The starting design was an 88-residue minibinder, modelled with its second helix lying against the delta subunit of bacterial ATP synthase.

Target: MQKDIRVARRYAGALFRAALNANALHRVGEDLQRLRVILQEIDALRTFLYSPLIPRDRKKQRIEELFARDLQPITLRLLELIIEKRREPLLEAICEEFEQLREAHEGIMHATVYSAVPLTDDEQQQLLQRLENSTGKQVIATFEVDPSLIGGVRVRLGDYQIDGTIRGTLERLHDHVRLEITRRIRH

Starting design: PPKSKGEQKAERLIYIKELRLEIQIDYAKIKKLKRMIKALKKEIKKTKKGSEKWFELKWKLKIAKLMVSILKDFIEAYKKEIKKLESQ

Folding the sequences together gives this model.
């Protein structure tokens, strides 16, 4: 599982850099979404793509027949490359890793906010605004109730988690998130 | 323990029979798909060009044709695998 994810990250990274260089990041993202949907809906195509009995040239031929007019050239080249290397089973993981790279590039972060009682709409909006101000990124938040909390909130942002009052948590989160994001970007 | 040569041969023969069954199943699927393609072509002719229904039918037709091609590719692959196994 970890070996598969590291290989998938290499393919996704290469695709991401090529898409950036071609100013095609959004179009490639759309291509990958279409591919995932088609493969989920058409079992015969998925079985065909993953079969070790089908020659690689034939797989490339059918993929070109289906997609050559509809995919960006670099997306089609990635498909052909993973077919040539017999890495077809990694395609879903590659799509997921590319999406994560795109979200990071576009400044989108996901957060989960746990609270002892449901937050009001106003409280949710205030927390989102502070998270966005602290990170400098667009934050997409899920709000959950965890009655085991004594009070205040717990915020999970990536690998980081802070407990406390709403005010105190936001101040601590601001300082830690800036340091963590800076460290990850440099690596 | 390692499988005997007799066990390996028996497993090979069972696999060949399975591949032959898959070929017959795929021929039957192709026959059904060809009837579906014929019906889709008729329905497209009766549907307003450019409508949402028309695009939906055109997509289904494209997929049905692709599935016929894919099944033929599988049949070819199964036949080659059988030939390889029988040469052992």
């Amino acid at each position: 599982m970890q070996k598969d994810i590291r290989v998938a990250r290499r393919y996704a990274g290469a695709l991401f850099r090529a898409a950036l260089n071609a100013n095609a990041l959004h179009r490639v993202g759309e291509d990958l979404q279409r591919l995932r949907v088609i493969l989920q809906e058409i079992d015969a195509l998925r079985t065909f793509l993953y079969s070790p009995l089908i020659p690689r040239d034939r797989k490339k031929q059918r993929i070109e027949e289906l997609f050559a007019r509809d995919l960006q050239p670099i997306t089609l080249r990635l498909l052909e490359l993973i077919i040539e290397k017999r890495r077809e089973p990694l395609l879903e993981a590659i799509c997921e890793e590319f999406e994560q790279l795109r979200e990071a590039h576009e400044g989108i972060m996901h957060a989960t906010v746990y609270s002892a009682v449901p937050l009001t709409d106003d409280e949710q909006q205030q927390l989102l605004q502070r998270l966005e101000n602290s990170t400098g990124k667009q934050v997409i938040a899920t709000f959950e109730v965890d009655p085991s909390l004594i009070g205040g909130v717990r915020v999970r942002l990536g690998d980081y988690q802070i407990d406390g009052t709403i005010r105190g948590t936001l101040e601590r989160l601001h300082d830690h998130v800036r340091l963590e994001i800076t460290r990850r970007i440099r690596h | 323990p390692p499988k005997s040569k007799g066990e390996q041969k028996a497993e090979r023969l069972i696999y060949i029979k399975e591949l032959r069954l898959e070929i017959q199943i795929d021929y039957a699927k192709i026959k059904k798909l060809k009837r579906m393609i014929k019906a889709l072509k008729k329905e497209i002719k009766k549907t307003k060009k450019g409508s949402e229904k028309w695009f939906e039918l055109k997509w289904k037709l494209k997929i049905a044709k692709l599935m016929v091609s894919i099944l033929k590719d599988f049949i070819e692959a199964y036949k080659k695998e059988i030939k390889k196994l029988e040469s052992q």

Every structure and every change in binding described here was predicted computationally, not measured.

At one end of the interface, binder Trp59, Lys62 and Ile63 met target Ile38, Leu66 and Ile42, respectively. In the middle, binder Leu66, Ile70 and Phe74 covered a surface that included target Leu45, Phe48 and Arg62, while binder Asp73 paired with target Arg58 and Arg62. At the far end, binder Ala77 and Tyr78 rested on target Leu53. Each design was made from, and compared with, the best so far, called the template.

## Design 1: Asp73→Tyr

Binder Asp73→Tyr was strongly disfavored by the calculation. The aspartate had lain against target Phe48 and formed salt bridges with Arg58 and Arg62. The variant could not be placed reliably, so its contacts were unknown, but a bulky, neutral ring was probably a poor replacement for a small anion between two arginines.

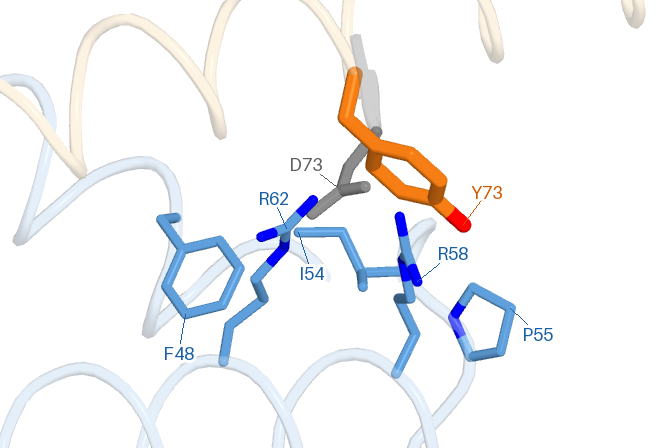
Binder Asp73→Tyr near target Phe48, Arg58 and Arg62, with the old side chain gray, the new one orange and target residues blue. Dashes in these pictures mark polar contacts in a single prediction; only those that persist from model to model count as bonds in the text.

## Design 2: Trp59→Ile

The predicted effect of binder Trp59→Ile was negative. Tryptophan had reached target Ile38, whereas the shorter isoleucine found no lasting partner. Binder Lys62 also lost its hydrogen bond to the backbone of target Leu66, suggesting that the large ring helped seat this end of the helix.

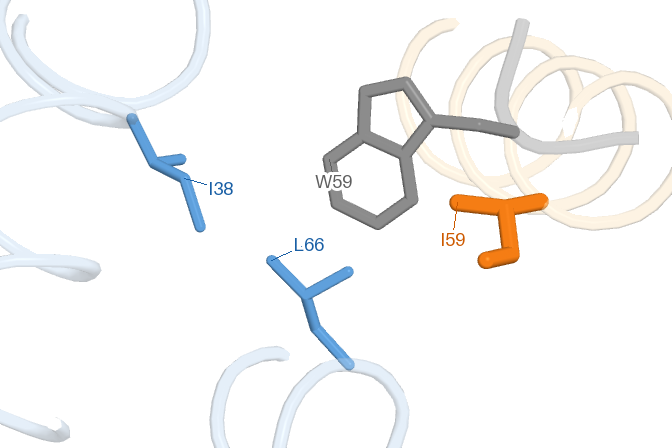
Binder Trp59→Ile with target Ile38 and Leu66.

## Design 3: Leu66→Phe

Binder Leu66→Phe was computed to be favorable. Phenylalanine kept the leucine's contacts with target Arg62 and Leu66 and added Leu45, apparently filling this hydrophobic site more fully. Nearby, binder Ile70 gave up target Leu45 but gained Ala44 and Arg62. This design became the template.

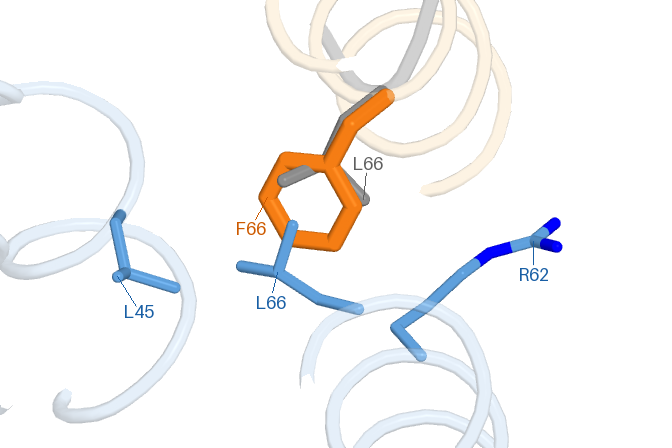
Binder Leu66→Phe beside target Leu45, Arg62 and Leu66.

## Design 4: Phe74→Leu

The calculation favored binder Phe74→Leu. Leucine still touched target Thr47, Phe48 and Ile54, though no longer Ser51. Elsewhere, binder Met67 picked up target Ile42 and binder Ile70 regained Leu45, while binder Ser69 eased away from target Arg62. The smaller side chain may have let the helix settle more snugly. Leu74 joined Phe66 in the template.

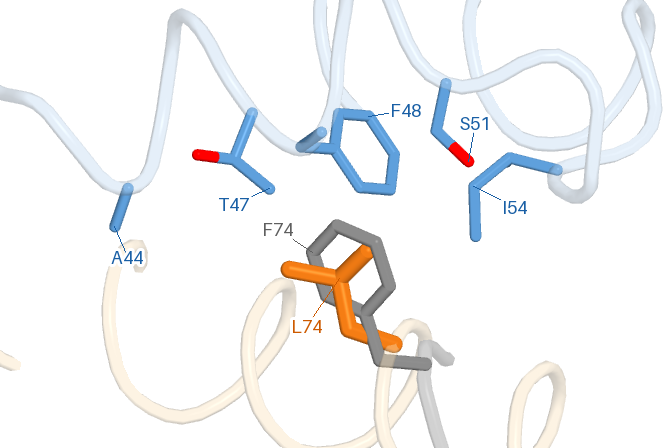
Binder Phe74→Leu among target Thr47, Phe48, Ser51 and Ile54.

## Design 5: Asp73→Asn

For binder Asp73→Asn, the predicted effect was negative. Asparagine still lay against target Phe48 and Arg58, but two salt bridges gave way to a hydrogen bond with Arg62. Binder Lys62 also lost its hold on target Leu66 and Asp70. Because the two side chains are nearly the same shape, the result suggested that the charge itself mattered.

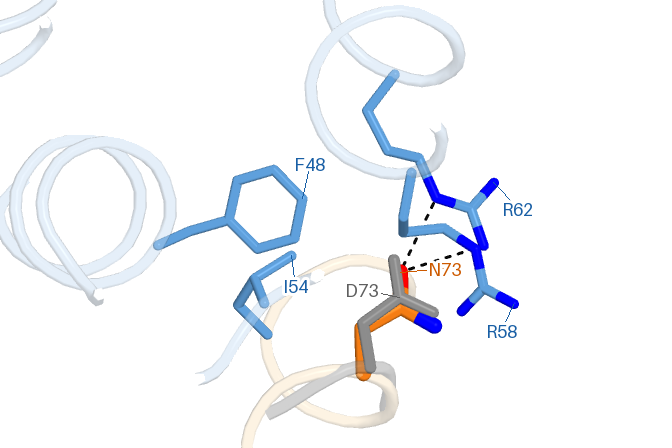
Binder Asp73→Asn next to target Phe48, Arg58 and Arg62.

## Design 6: Positions 24, 26, 69 and 84

Together, binder Gln24→Lys, Asp26→Asn, Ser69→Ala and Lys84→Arg were computed to be about neutral. Positions 24 and 26, in the first helix, and 84, in the second, had no stable contact with the target before or after. Position 69 only grazed target Arg62 as either residue. The template was unchanged.

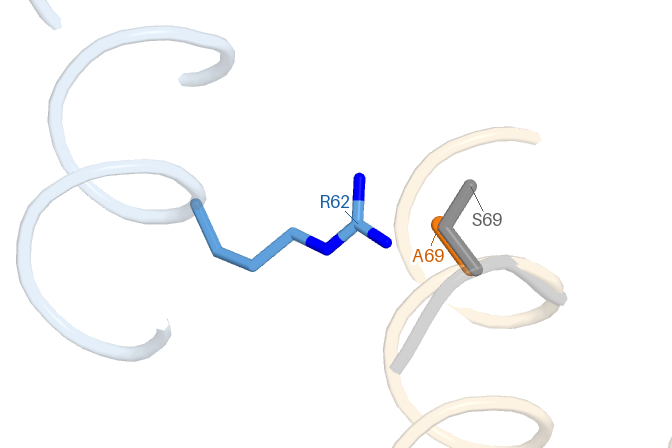
Binder Ser69→Ala with target Arg62.

## Design 7: Leu74→Lys

Binder Leu74→Lys was disfavored by the calculation. Lysine retained target Thr47 and Ile54 but lost Phe48, although binder Ala77 gained a contact with target Ile54. A charged tip probably suited this largely nonpolar patch less well than leucine's branched hydrocarbon.

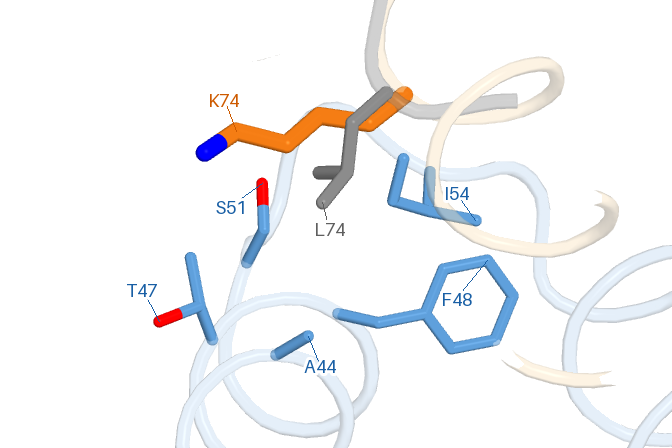
Binder Leu74→Lys near target Thr47, Phe48 and Ile54.

## Design 8: Positions 66, 69, 73 and 77

The combination of binder Phe66→Trp, Ser69→Glu, Asp73→Glu and Ala77→Trp was computed to be unfavorable. The binder shifted, bringing its first helix against the target. Trp66 touched target Glu65 and Leu66, having left Leu45 and Arg62, and Glu69 had no steady partner. Glu73 kept only the salt bridge to target Arg62, and Trp77 merely brushed target Leu53 and Arg58. All four side chains had grown, so crowding was plausible, but no single substitution could be blamed.

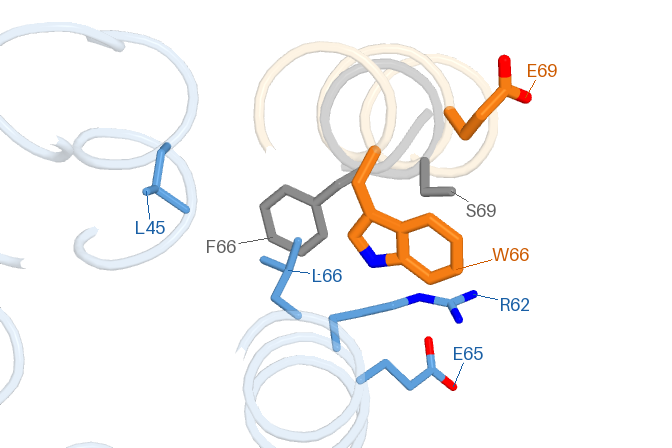
Binder Phe66→Trp and Ser69→Glu with target Leu45, Arg62, Glu65 and Leu66.

## Design 9: Ile70→Tyr

Binder Ile70→Tyr had a large negative predicted effect. Isoleucine had nestled among target Ala44, Leu45, Phe48 and Arg62, of which tyrosine kept only Phe48. The binder moved, making new contacts elsewhere but separating its Phe66, Met67 and Asp73 from target Leu45, Ile42 and Phe48, respectively. This central site seemed too tight for the ring.

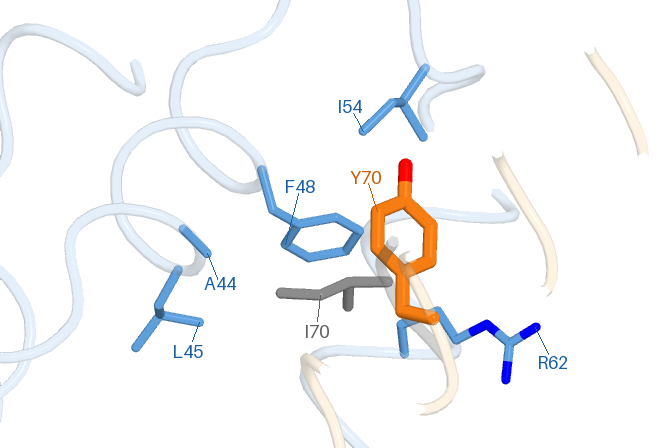
Binder Ile70→Tyr among target Ala44, Leu45, Phe48 and Arg62.

## Design 10: Asp73→Tyr

Binder Asp73→Tyr, now alongside Phe66 and Leu74, was computed to be highly unfavorable. Tyrosine leaned on target Arg58, but both salt bridges and the Phe48 contact were gone. The binder slid, and its Phe66, Met67 and Ile70 each lost a partner. Added bulk, on top of the missing charge, might explain why tyrosine fared worse than asparagine.

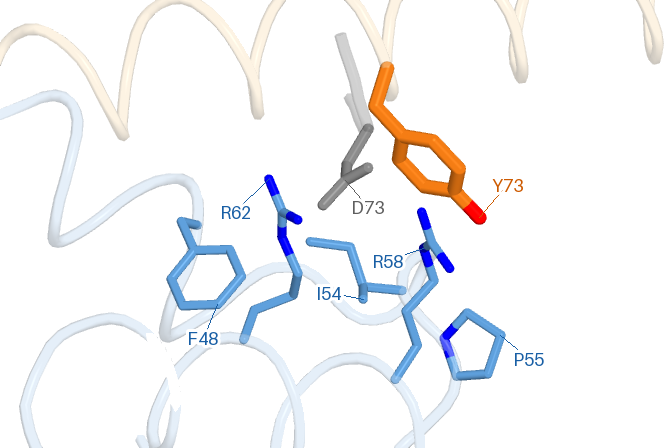
Binder Asp73→Tyr beside target Phe48, Arg58 and Arg62.

## Design 11: Positions 63, 66, 70 and 71

The calculation strongly disfavored binder Ile63→Thr, Phe66→Ala, Ile70→Lys and Leu71→Ala as a group. The original residues had together covered a stretch of target including Ile42, Ala44, Leu45 and Phe48. No dependable binding arrangement emerged. Removing so much hydrophobic surface while putting a charge at its center was the likely cause, though the individual effects could not be separated.

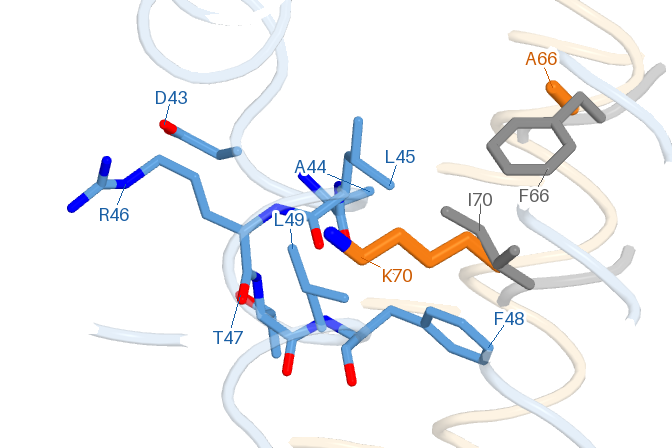
Binder Ile70→Lys and Phe66→Ala, laid onto the template's pose, near target Ala44, Leu45 and Phe48.

## Design 12: Lys5→Pro

The predicted effect of binder Lys5→Pro was negligible. Neither residue engaged the target, and this position, early in the first helix, lay where proline is often tolerated. The template kept its lysine.

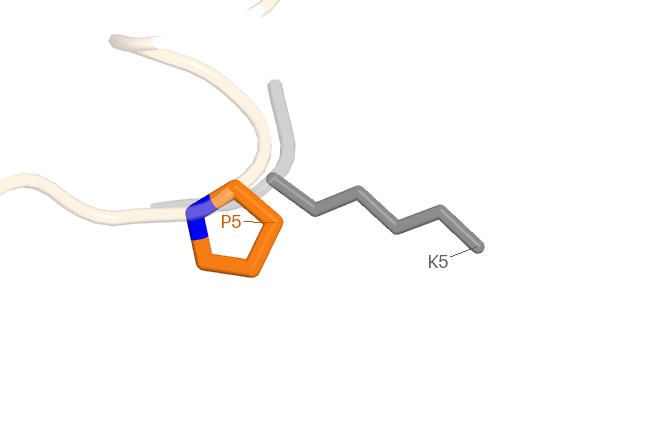
Binder Lys5→Pro, with no target residue close enough to be drawn.

## Design 13: Positions 66, 67, 73 and 77

Binder Phe66→Val, Met67→Ile, Asp73→Tyr and Ala77→His were together computed to be very unfavorable. The replaced residues had spanned the interface from target Ile42 to Leu53, and the variant's position on the target was uncertain. Tyr73 alone had already carried a large predicted penalty, so little could be learned about the other three.

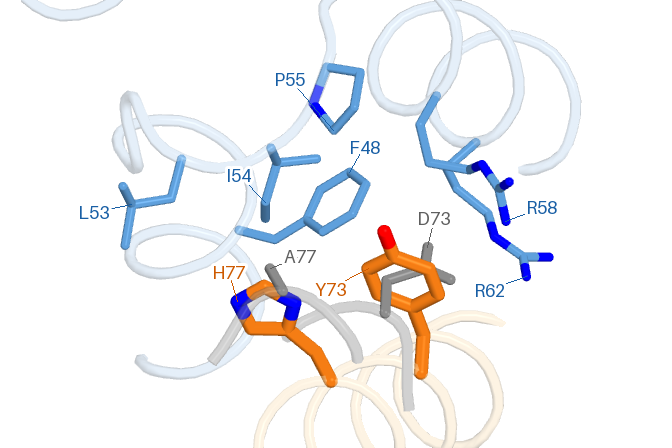
Binder Asp73→Tyr and Ala77→His with target Phe48, Leu53, Arg58 and Arg62.

## Design 14: Positions 63, 67, 69 and 71

The predicted effect of binder Ile63→Leu, Met67→Gln, Ser69→Ala and Leu71→His was positive. Leu63 kept target Ile42 and added target Leu66, which binder Trp59 now reached too. Ala69 sat more firmly against target Arg62, while Gln67 and His71 preserved the contacts with target Ile42 and Ala44. Closer packing around target Leu66 was a possible explanation, but the credit belonged to the set. All four entered the template.

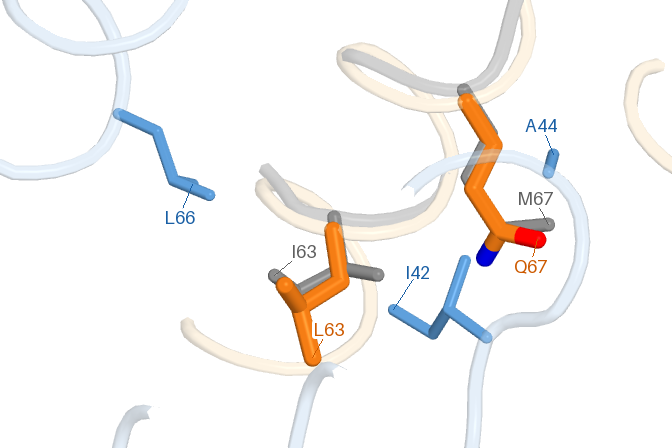
Binder Ile63→Leu and Met67→Gln near target Ile42, Ala44 and Leu66.

## Design 15: Gln67→Ile

Binder Gln67→Ile was neither favored nor disfavored by the calculation. Both side chains touched target Ile42, and although binder Trp59 lost target Ile38, this made no clear difference. Position 67 apparently accepted polar and nonpolar residues alike. Glutamine stayed.

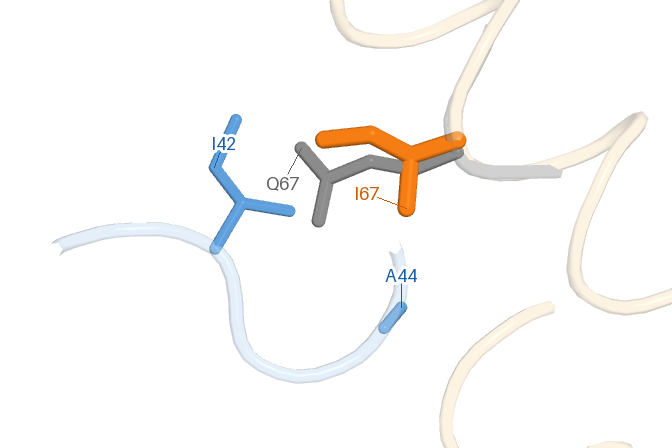
Binder Gln67→Ile beside target Ile42 and Ala44.

## What the target wanted

The best was design 14, predicted to bind far better than the start, with a confidently modelled interface. It carried Ile63→Leu, Leu66→Phe, Met67→Gln, Ser69→Ala, Leu71→His and Phe74→Leu.

Final design: PPKSKGEQKAERLIYIKELRLEIQIDYAKIKKLKRMIKALKKEIKKTKKGSEKWFELKWKLKLAKFQVAIHKDLIEAYKKEIKKLESQ

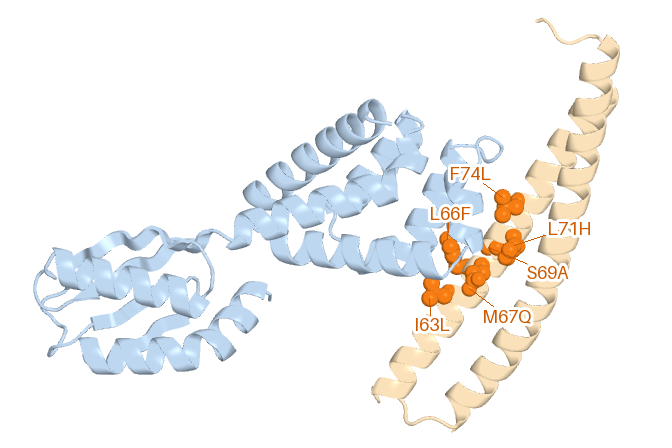
The final complex, with the target pale blue, the binder pale orange and side chains that differ from the start as orange spheres.

The predictions favored one helical face with hydrophobic side chains sized to their sites. On the binder, that meant a large ring at 59 reaching target Ile38 and Leu66, phenylalanine at 66 reaching target Leu45, compact isoleucine at 70, and leucine at 74 against target Phe48. They also favored aspartate at 73, a short anion bridging target Arg58 and Arg62.

Binder Lys62, paired with target Asp70, and the contacts with target Leu53 persisted but were never tested alone. Leu63, Ala69 and His71 were favored only within a group, and position 67 was permissive. The calculations argued against removing the charge at 73, placing tyrosine at 70 or 73, putting lysine at 74, shrinking Trp59, or stripping several central hydrophobic residues at once.